A glutamate lies beside a cluster of aromatic and aliphatic side chains on the sheet of the target, a lipocalin-like domain-containing protein. The binder is a helical minibinder of 90 residues. Every structure and effect described here is computed, and none has been confirmed by experiment.

Target sequence: MKQLITLTFFLLTIAGFAQKPCEYSTNVTDSIGTYKVTNEYLMSEKYFGGSFSYIFFSLAQTDGLPTLNLQLIQKSKDFIKANCFDKNSKIFLQLENGKIVSLMHINQENCGTLIRDDKGFDNRVNTGIFMFMKDNFEELKKSPISIMRIKYLTDTEDYIVKRELTSELTGKVTHPNTYFMENIRCVE

Starting binder: QSPAEEIWDMHAAHQAGELSDEELKDYKVQLRLFVRQRRRRMRAPARAVAAALAGDDSDDGQFRRLRAAAVLRAGDDEEADEAELRRLRQ

In silico complex, binder last:
Amino acid sequence: MKQLITLTFFLLTIAGFAQKPCEYSTNVTDSIGTYKVTNEYLMSEKYFGGSFSYIFFSLAQTDGLPTLNLQLIQKSKDFIKANCFDKNSKIFLQLENGKIVSLMHINQENCGTLIRDDKGFDNRVNTGIFMFMKDNFEELKKSPISIMRIKYLTDTEDYIVKRELTSELTGKVTHPNTYFMENIRCVE
Amino acid sequence: QSPAEEIWDMHAAHQAGELSDEELKDYKVQLRLFVRQRRRRMRAPARAVAAALAGDDSDDGQFRRLRAAAVLRAGDDEEADEAELRRLRQ
Repeated sequence: MKQLITLTFFLLTIAGFAQKPCEYSTNVTDSIGTYKVTNEYLMSEKYFGGSFSYIFFSLAQTDGLPTLNLQLIQKSKDFIKANCFDKNSKIFLQLENGKIVSLMHINQENCGTLIRDDKGFDNRVNTGIFMFMKDNFEELKKSPISIMRIKYLTDTEDYIVKRELTSELTGKVTHPNTYFMENIRCVE
Repeated sequence: QSPAEEIWDMHAAHQAGELSDEELKDYKVQLRLFVRQRRRRMRAPARAVAAALAGDDSDDGQFRRLRAAAVLRAGDDEEADEAELRRLRQ
């Protein structure tokens, strides 16, 4: 009786760690090939001096090639200096275990598009496509991330990666520090 | 061999002096064209999101429209880049 109760309790605790299903905004396989991409995920939200900055990630697989899509949205009633992605742009991820991994930009130079909204803000929206290097996948499975550094065309910017991020805009909650541990399997 | 393994091999060959800078640049062009050809399937869902959220004045709705617009604008920029690449090959 006690041994059976102990085994049942142990099995219940294991079930509490089950991973969520992968969710895709696009998942297509046809004669051209396979393309799948996860829903967008809020990684960073900053406010300083009347200006907002948002970073969203999504993961994509193109015929077995995993990539990271990064959307940067800069929102302000004032001038917005463009943060461009170019051939030298990289994302550096410092892991809590001390390792640093990098991803490199694979698309053409892009400085984003300026869109004025109904509330009088300008929004500069920029998208980069980044590829993983060989060992990045396995390292990103092992540890949360703590700091993200993005090398833009003219500037480098650091982003503290929070354990829990509640968007002031939408009220939705994300866990950026464990993003890759939870989601990178979706594009393996 | 997967596409990821191919790009890793090309980068290793370049570091070893087995590829020129120009050869690596040409491979990177082929890689972005490869990715873009398949990711174009994002455009139809982005148009659907933009249409479904037209007139939604909530902060979340406007934000989702901005993100959909980003997908569509990237598609336009990619078409322009590809047209320029074709012109340079003539």

Binder helix 1 lies along target residues M131 to K134, and helix 2 runs past target I106, T62 and Y35. Helix 3 covers the strands around target F56, I73 and I115, next to that glutamate, E40, while helix 4 reaches target Q108. Each variant makes one swap in the parent sequence, meaning the best design so far, and is compared with it.

R67→V replaces an arginine in binder helix 3 that forms a salt bridge with target E40 and lies against F56, Q71 and I73. The swap is predicted to render the binder far less potent at binding the target, and it is set aside. No reliable placement of the binder emerges. Valine presumably lacks both the reach to cover this patch and the charge to pair with the glutamate.

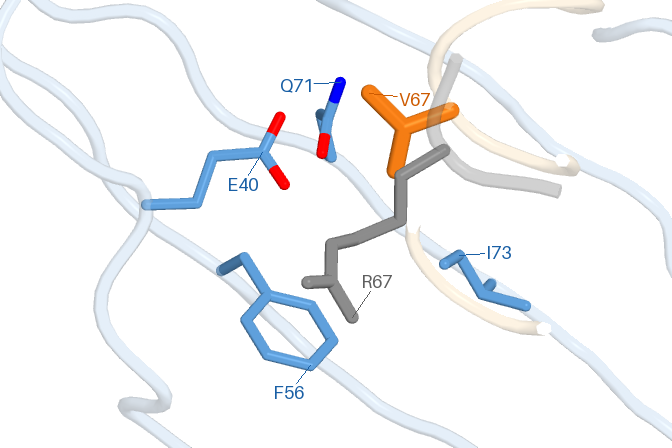
R67→V, with the old side chain in gray, the new one in orange, and target E40, F56, Q71 and I73 in blue. The close-ups each come from a single predicted structure, whose polar contacts are dashed; the discussion ignores those that don't recur across predictions.

W8→V changes a helix 1 tryptophan that rests on target M133 and K134 and hydrogen-bonds to the backbone of F132. This variant is expected to bind worse, so W8 stays. Valine makes no lasting contact, and binder H11 moves from target M104 toward L65 and P66. A short, branched side chain may be unable to span the gap to the target loop.

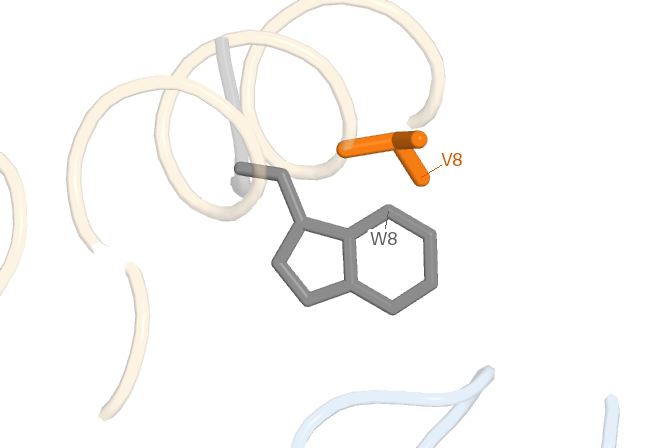
W8→V, with the old binder laid onto the new pose and no target residue near enough to draw.

A69→Y enlarges a helix 3 residue that only grazes target I115. When it is applied, predicted binding persists about unchanged, and the alanine is kept. Tyrosine also just brushes I115, which suggests that its ring finds little extra surface to bury.

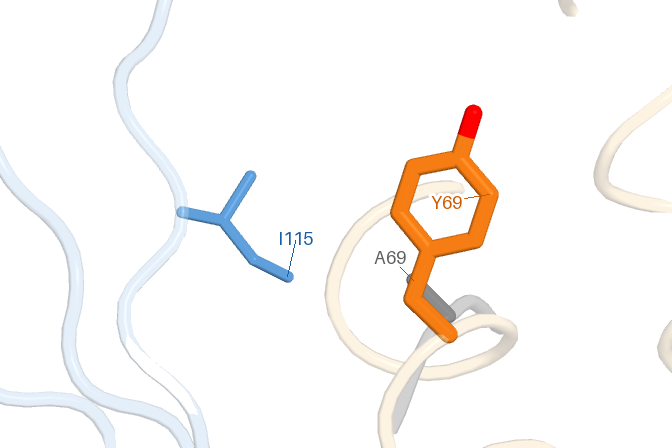
A69→Y beside target I115.

A12→D puts an acid in helix 1, where the alanine has no consistent partner. The swap renders the binder more potent in predicted binding and enters the parent sequence. The aspartate meets target M133 and K134 and hydrogen-bonds to the K134 backbone. Nearby, binder D9 gains a salt bridge to target K134 and binder W8 reaches target F137, although helix 2 gives up contacts with target N107. The new backbone bond plausibly seats helix 1 more firmly on the loop.

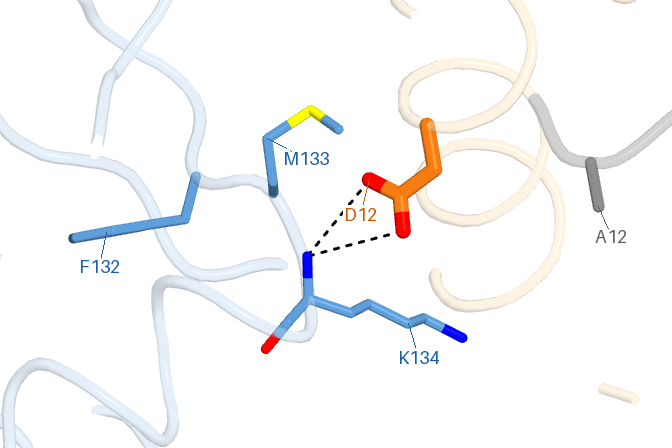
A12→D with target F132, M133 and K134, the old binder laid onto the new pose.

H11→F exchanges a helix 1 histidine that sits against target M104 and M131. The variant is predicted to bind far worse and is dropped. Phenylalanine touches the same methionines, but binder Q15 loses target M104, and binder F34 loses target T67 and I106. The larger, nonpolar ring may disturb how helices 1 and 2 settle together on the target.

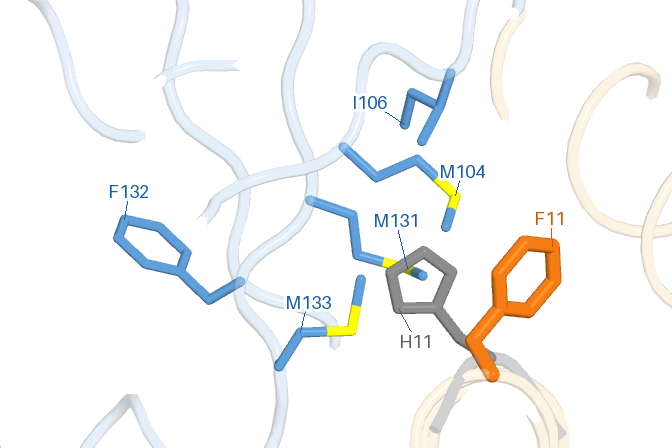
H11→F among target M104, I106, M131, F132 and M133.

H11→Q trades that histidine, with its contacts to target M104 and M131, for a flexible amide. With this swap, binding is expected to weaken greatly, so H11 remains. Glutamine lies on target M133 instead, and binder W8 comes away from target L65, M131 and F137. Since neither an aromatic ring nor polarity alone is enough, the site seems to suit histidine's compact combination of the two.

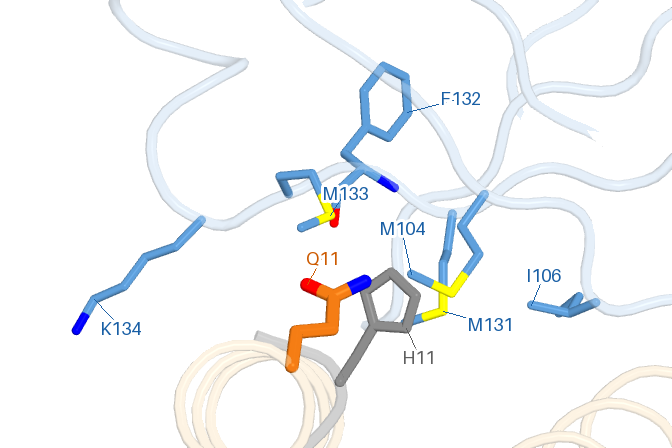
H11→Q with target M104, I106 and M131 through K134.

R32→F removes a charge from helix 2, where the arginine leans on target Q108. It makes the binder more potent in modelled binding and is carried forward alongside D12. Phenylalanine leans on the same glutamine, while binder R41 gains contact with target I32 and binder D81 loses its hydrogen bond to target Q108. A flat ring may cover the glutamine at less cost in flexibility, but the contacts do not clearly explain the gain.

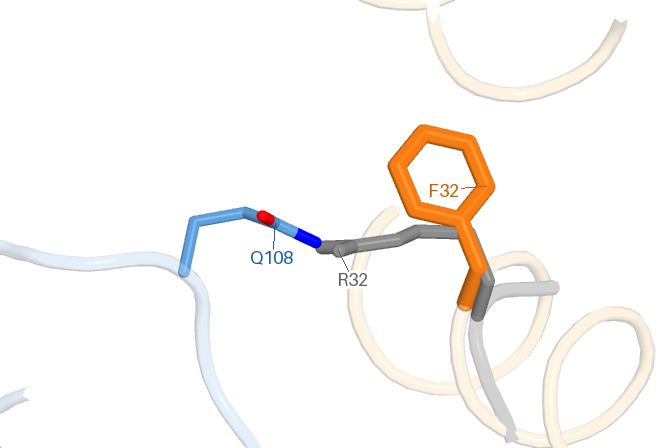
R32→F next to target Q108.

L31→H alters the neighboring binder leucine, which touches target I106. The variant is computed to bind worse and is not kept. Histidine retains I106 and adds target M131, yet binder F32 leaves target Q108, and the salt bridge from binder D59 to target K119 opens. A polar ring is probably a poorer match than leucine for this greasy spot.

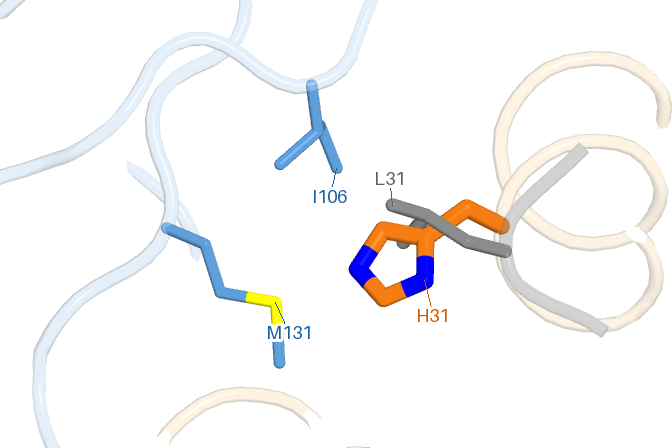
L31→H with target I106 and M131.

L31→F offers a larger hydrophobic group in place of the leucine on target I106. When it is applied, predicted binding weakens sharply, and L31 stays. The ring reaches target L65 as well as I106, but helix 1 loosens: binder W8 loses target F137, and binder D9 and D12 lose their polar links to target K134. Both rings tried here add a local contact while costing others, so leucine's shape appears to matter beyond its hydrophobicity.

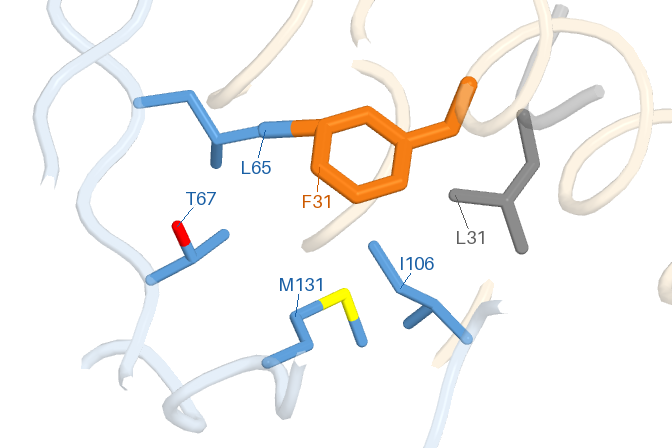
L31→F among target L65, T67, I106 and M131.

L66→K brings a charge to helix 3, where the leucine nestles against target I115 and N123. The swap is predicted to leave the binder far less potent at binding, and it is discarded. The modelled complex is too uncertain for its contacts to be read. A likely cause is the cost of pulling a charged amine out of water to sit beside an isoleucine.

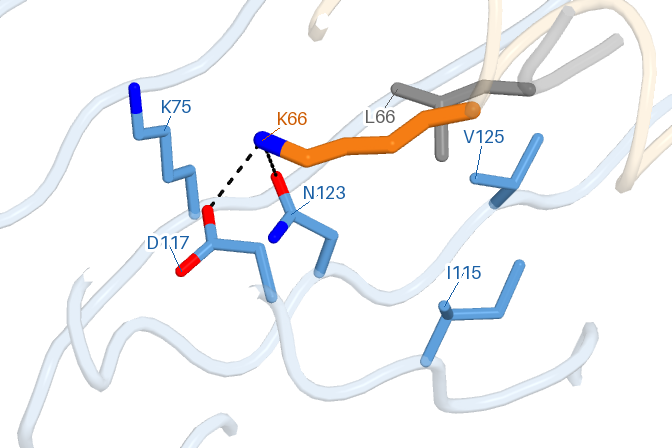
L66→K with target K75, I115, D117, N123 and V125.

W8→M replaces the binder tryptophan, which in this parent sequence touches target L65, P66, M131, K134 and F137 and bonds to the F132 backbone. The variant is expected to bind about equally, and the parent sequence stands. Methionine holds on to target L65, M131 and K134 without the hydrogen bond. A long, flexible side chain apparently covers enough of the surface that valine could not reach.

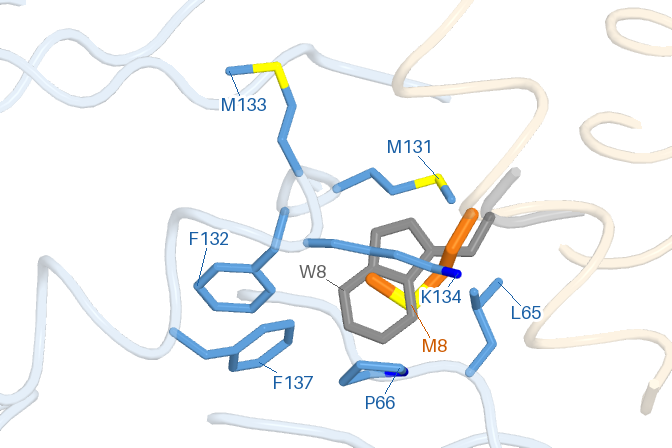
W8→M with target L65, P66, M131 through K134, and F137.

Q62→E adds a negative charge at a helix 3 position that only skims target K119. With it in place, computed binding stays about the same, so Q62 is retained. The glutamate forms a salt bridge with target K75 but also comes close to target D117. The attraction and repulsion may roughly cancel.

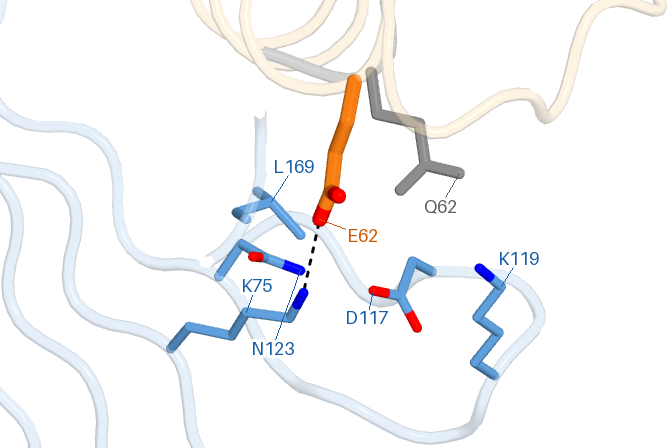
Q62→E with target K75, D117, K119, N123 and L169.

L66→S puts a small polar residue in place of the binder leucine on target I115 and N123. It renders the binder far less potent in predicted binding and is not adopted. Serine still touches both residues, but the binder shifts, and its W8 loses target L65, P66 and M131. Taken with the lysine variant, this suggests that hydrophobic bulk at position 66 helps hold the whole binder in register.

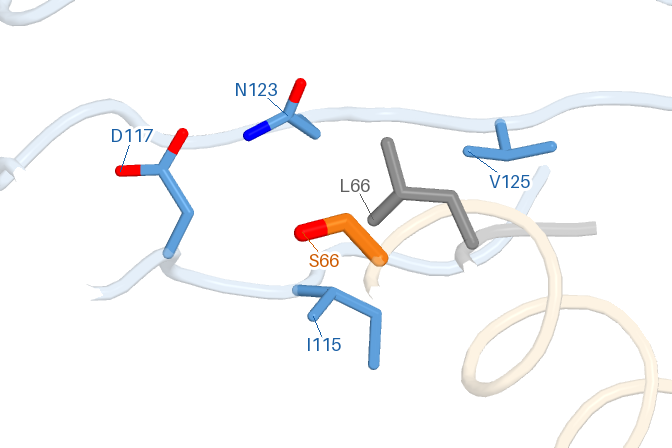
L66→S beside target I115, D117, N123 and V125.

P45→A changes a helix 2 proline that makes only glancing contact with target T26. The variant is predicted to bind better and becomes the parent sequence. Alanine is no more engaged with T26, but contacts change earlier in the helix. Binder Q37 meets target I32, binder M42 meets target T127, and binder R38 hydrogen-bonds to target T62 in place of Y35 and N69, while binder F32 leaves target Q108. Alanine restores the backbone amide hydrogen that proline lacks, so the benefit may come from a more regular helix.

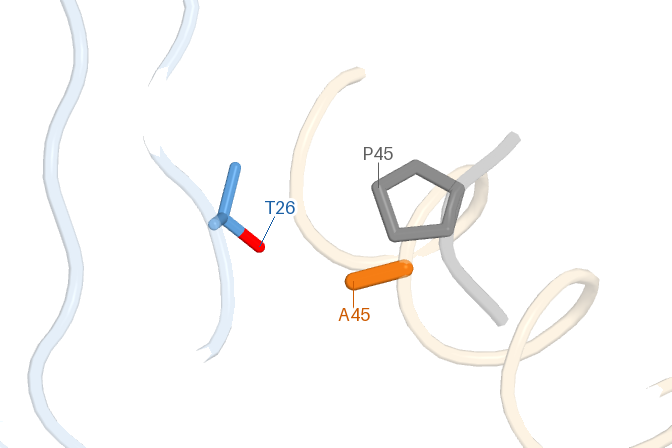
P45→A near target T26.

R39→N shortens a helix 2 arginine that now hydrogen-bonds to target N107 and Q108. When it is applied, binding is expected to hold roughly steady, and R39 is kept. Asparagine preserves the bond to N107, while binder M42 loses target T127 and I129. A neutral polar group seems adequate beside this amide-rich loop.

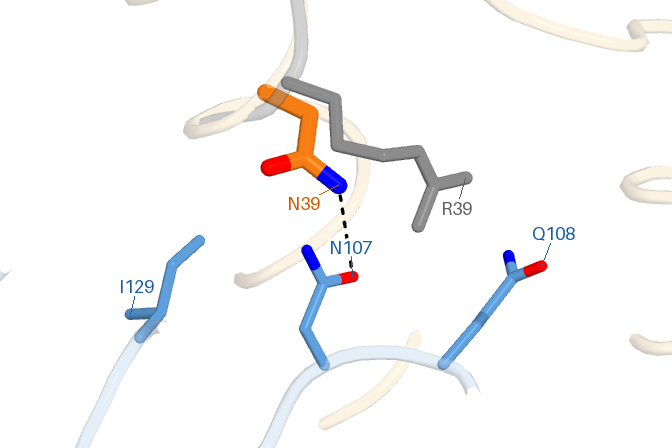
R39→N with target N107, Q108 and I129.

W8→Q substitutes an amide for the binder tryptophan, here spread over target L65, P66, M131, M133, K134 and F137 and bonded to the F132 backbone. The swap leaves the binder neither clearly more nor less potent in predicted binding, and W8 stays. Glutamine keeps the backbone bond and the contacts with target M131 and K134. Reach therefore seems more important here than aromaticity, though valine was tried in an earlier parent sequence.

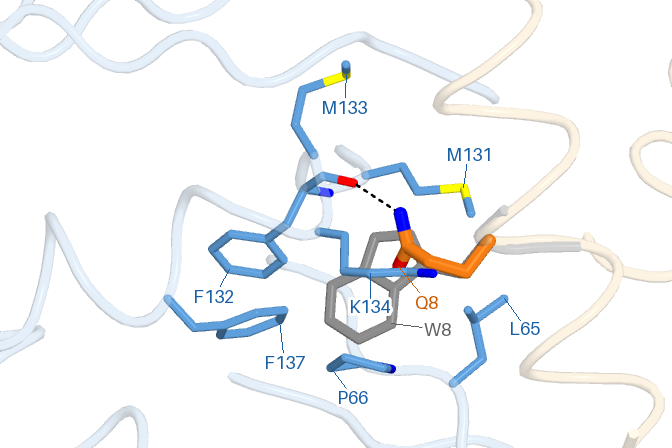
W8→Q with target L65, P66, M131 through K134, and F137.

The best design overall carries A12→D, R32→F and P45→A. It is predicted to bind far better than the starting binder, and its interface is modelled with confidence.

Final binder: QSPAEEIWDMHDAHQAGELSDEELKDYKVQLFLFVRQRRRRMRAAARAVAAALAGDDSDDGQFRRLRAAAVLRAGDDEEADEAELRRLRQ

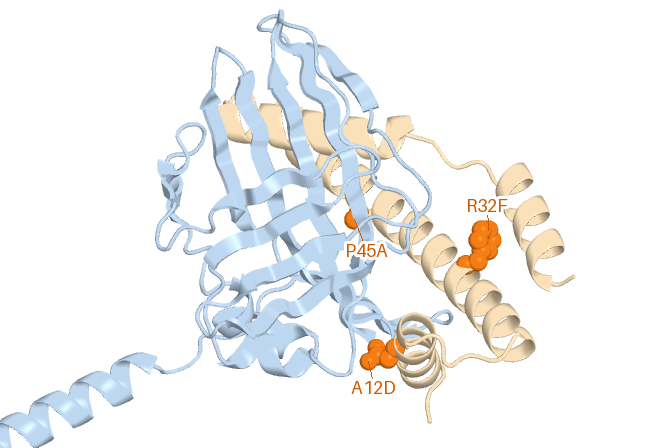
The whole final complex, with the target in pale blue, the binder in pale orange, and the side chains from A12→D, R32→F and P45→A as orange spheres.

On the target's sheet, the predictions favor a long positive side chain at binder position 67, pairing with target E40 while lying across F56 and I73, and a leucine at binder position 66 against target I115. Valine at 67, and lysine or serine at 66, are strongly disfavored. Around target M104, I106 and M131, they favor histidine at binder position 11 and leucine at 31. Phenylalanine at either, glutamine at 11 and histidine at 31 are best avoided. Binder F34, R38 and F63 also make broad contacts, but no variant tests them.

Along the target loop from F132 to K134, the predictions favor an aspartate at binder position 12 that can bond to the backbone, and a side chain with reach at 8, whether tryptophan, methionine or glutamine, rather than valine. In binder helix 2 they prefer phenylalanine to arginine at 32 and alanine to proline at 45, although neither holds a steady target contact in the final complex. Binder positions 39, 62 and 69 each tolerate the swap tried there without gain. Throughout, an added local contact is a poor guide to predicted binding unless the other helices also stay seated.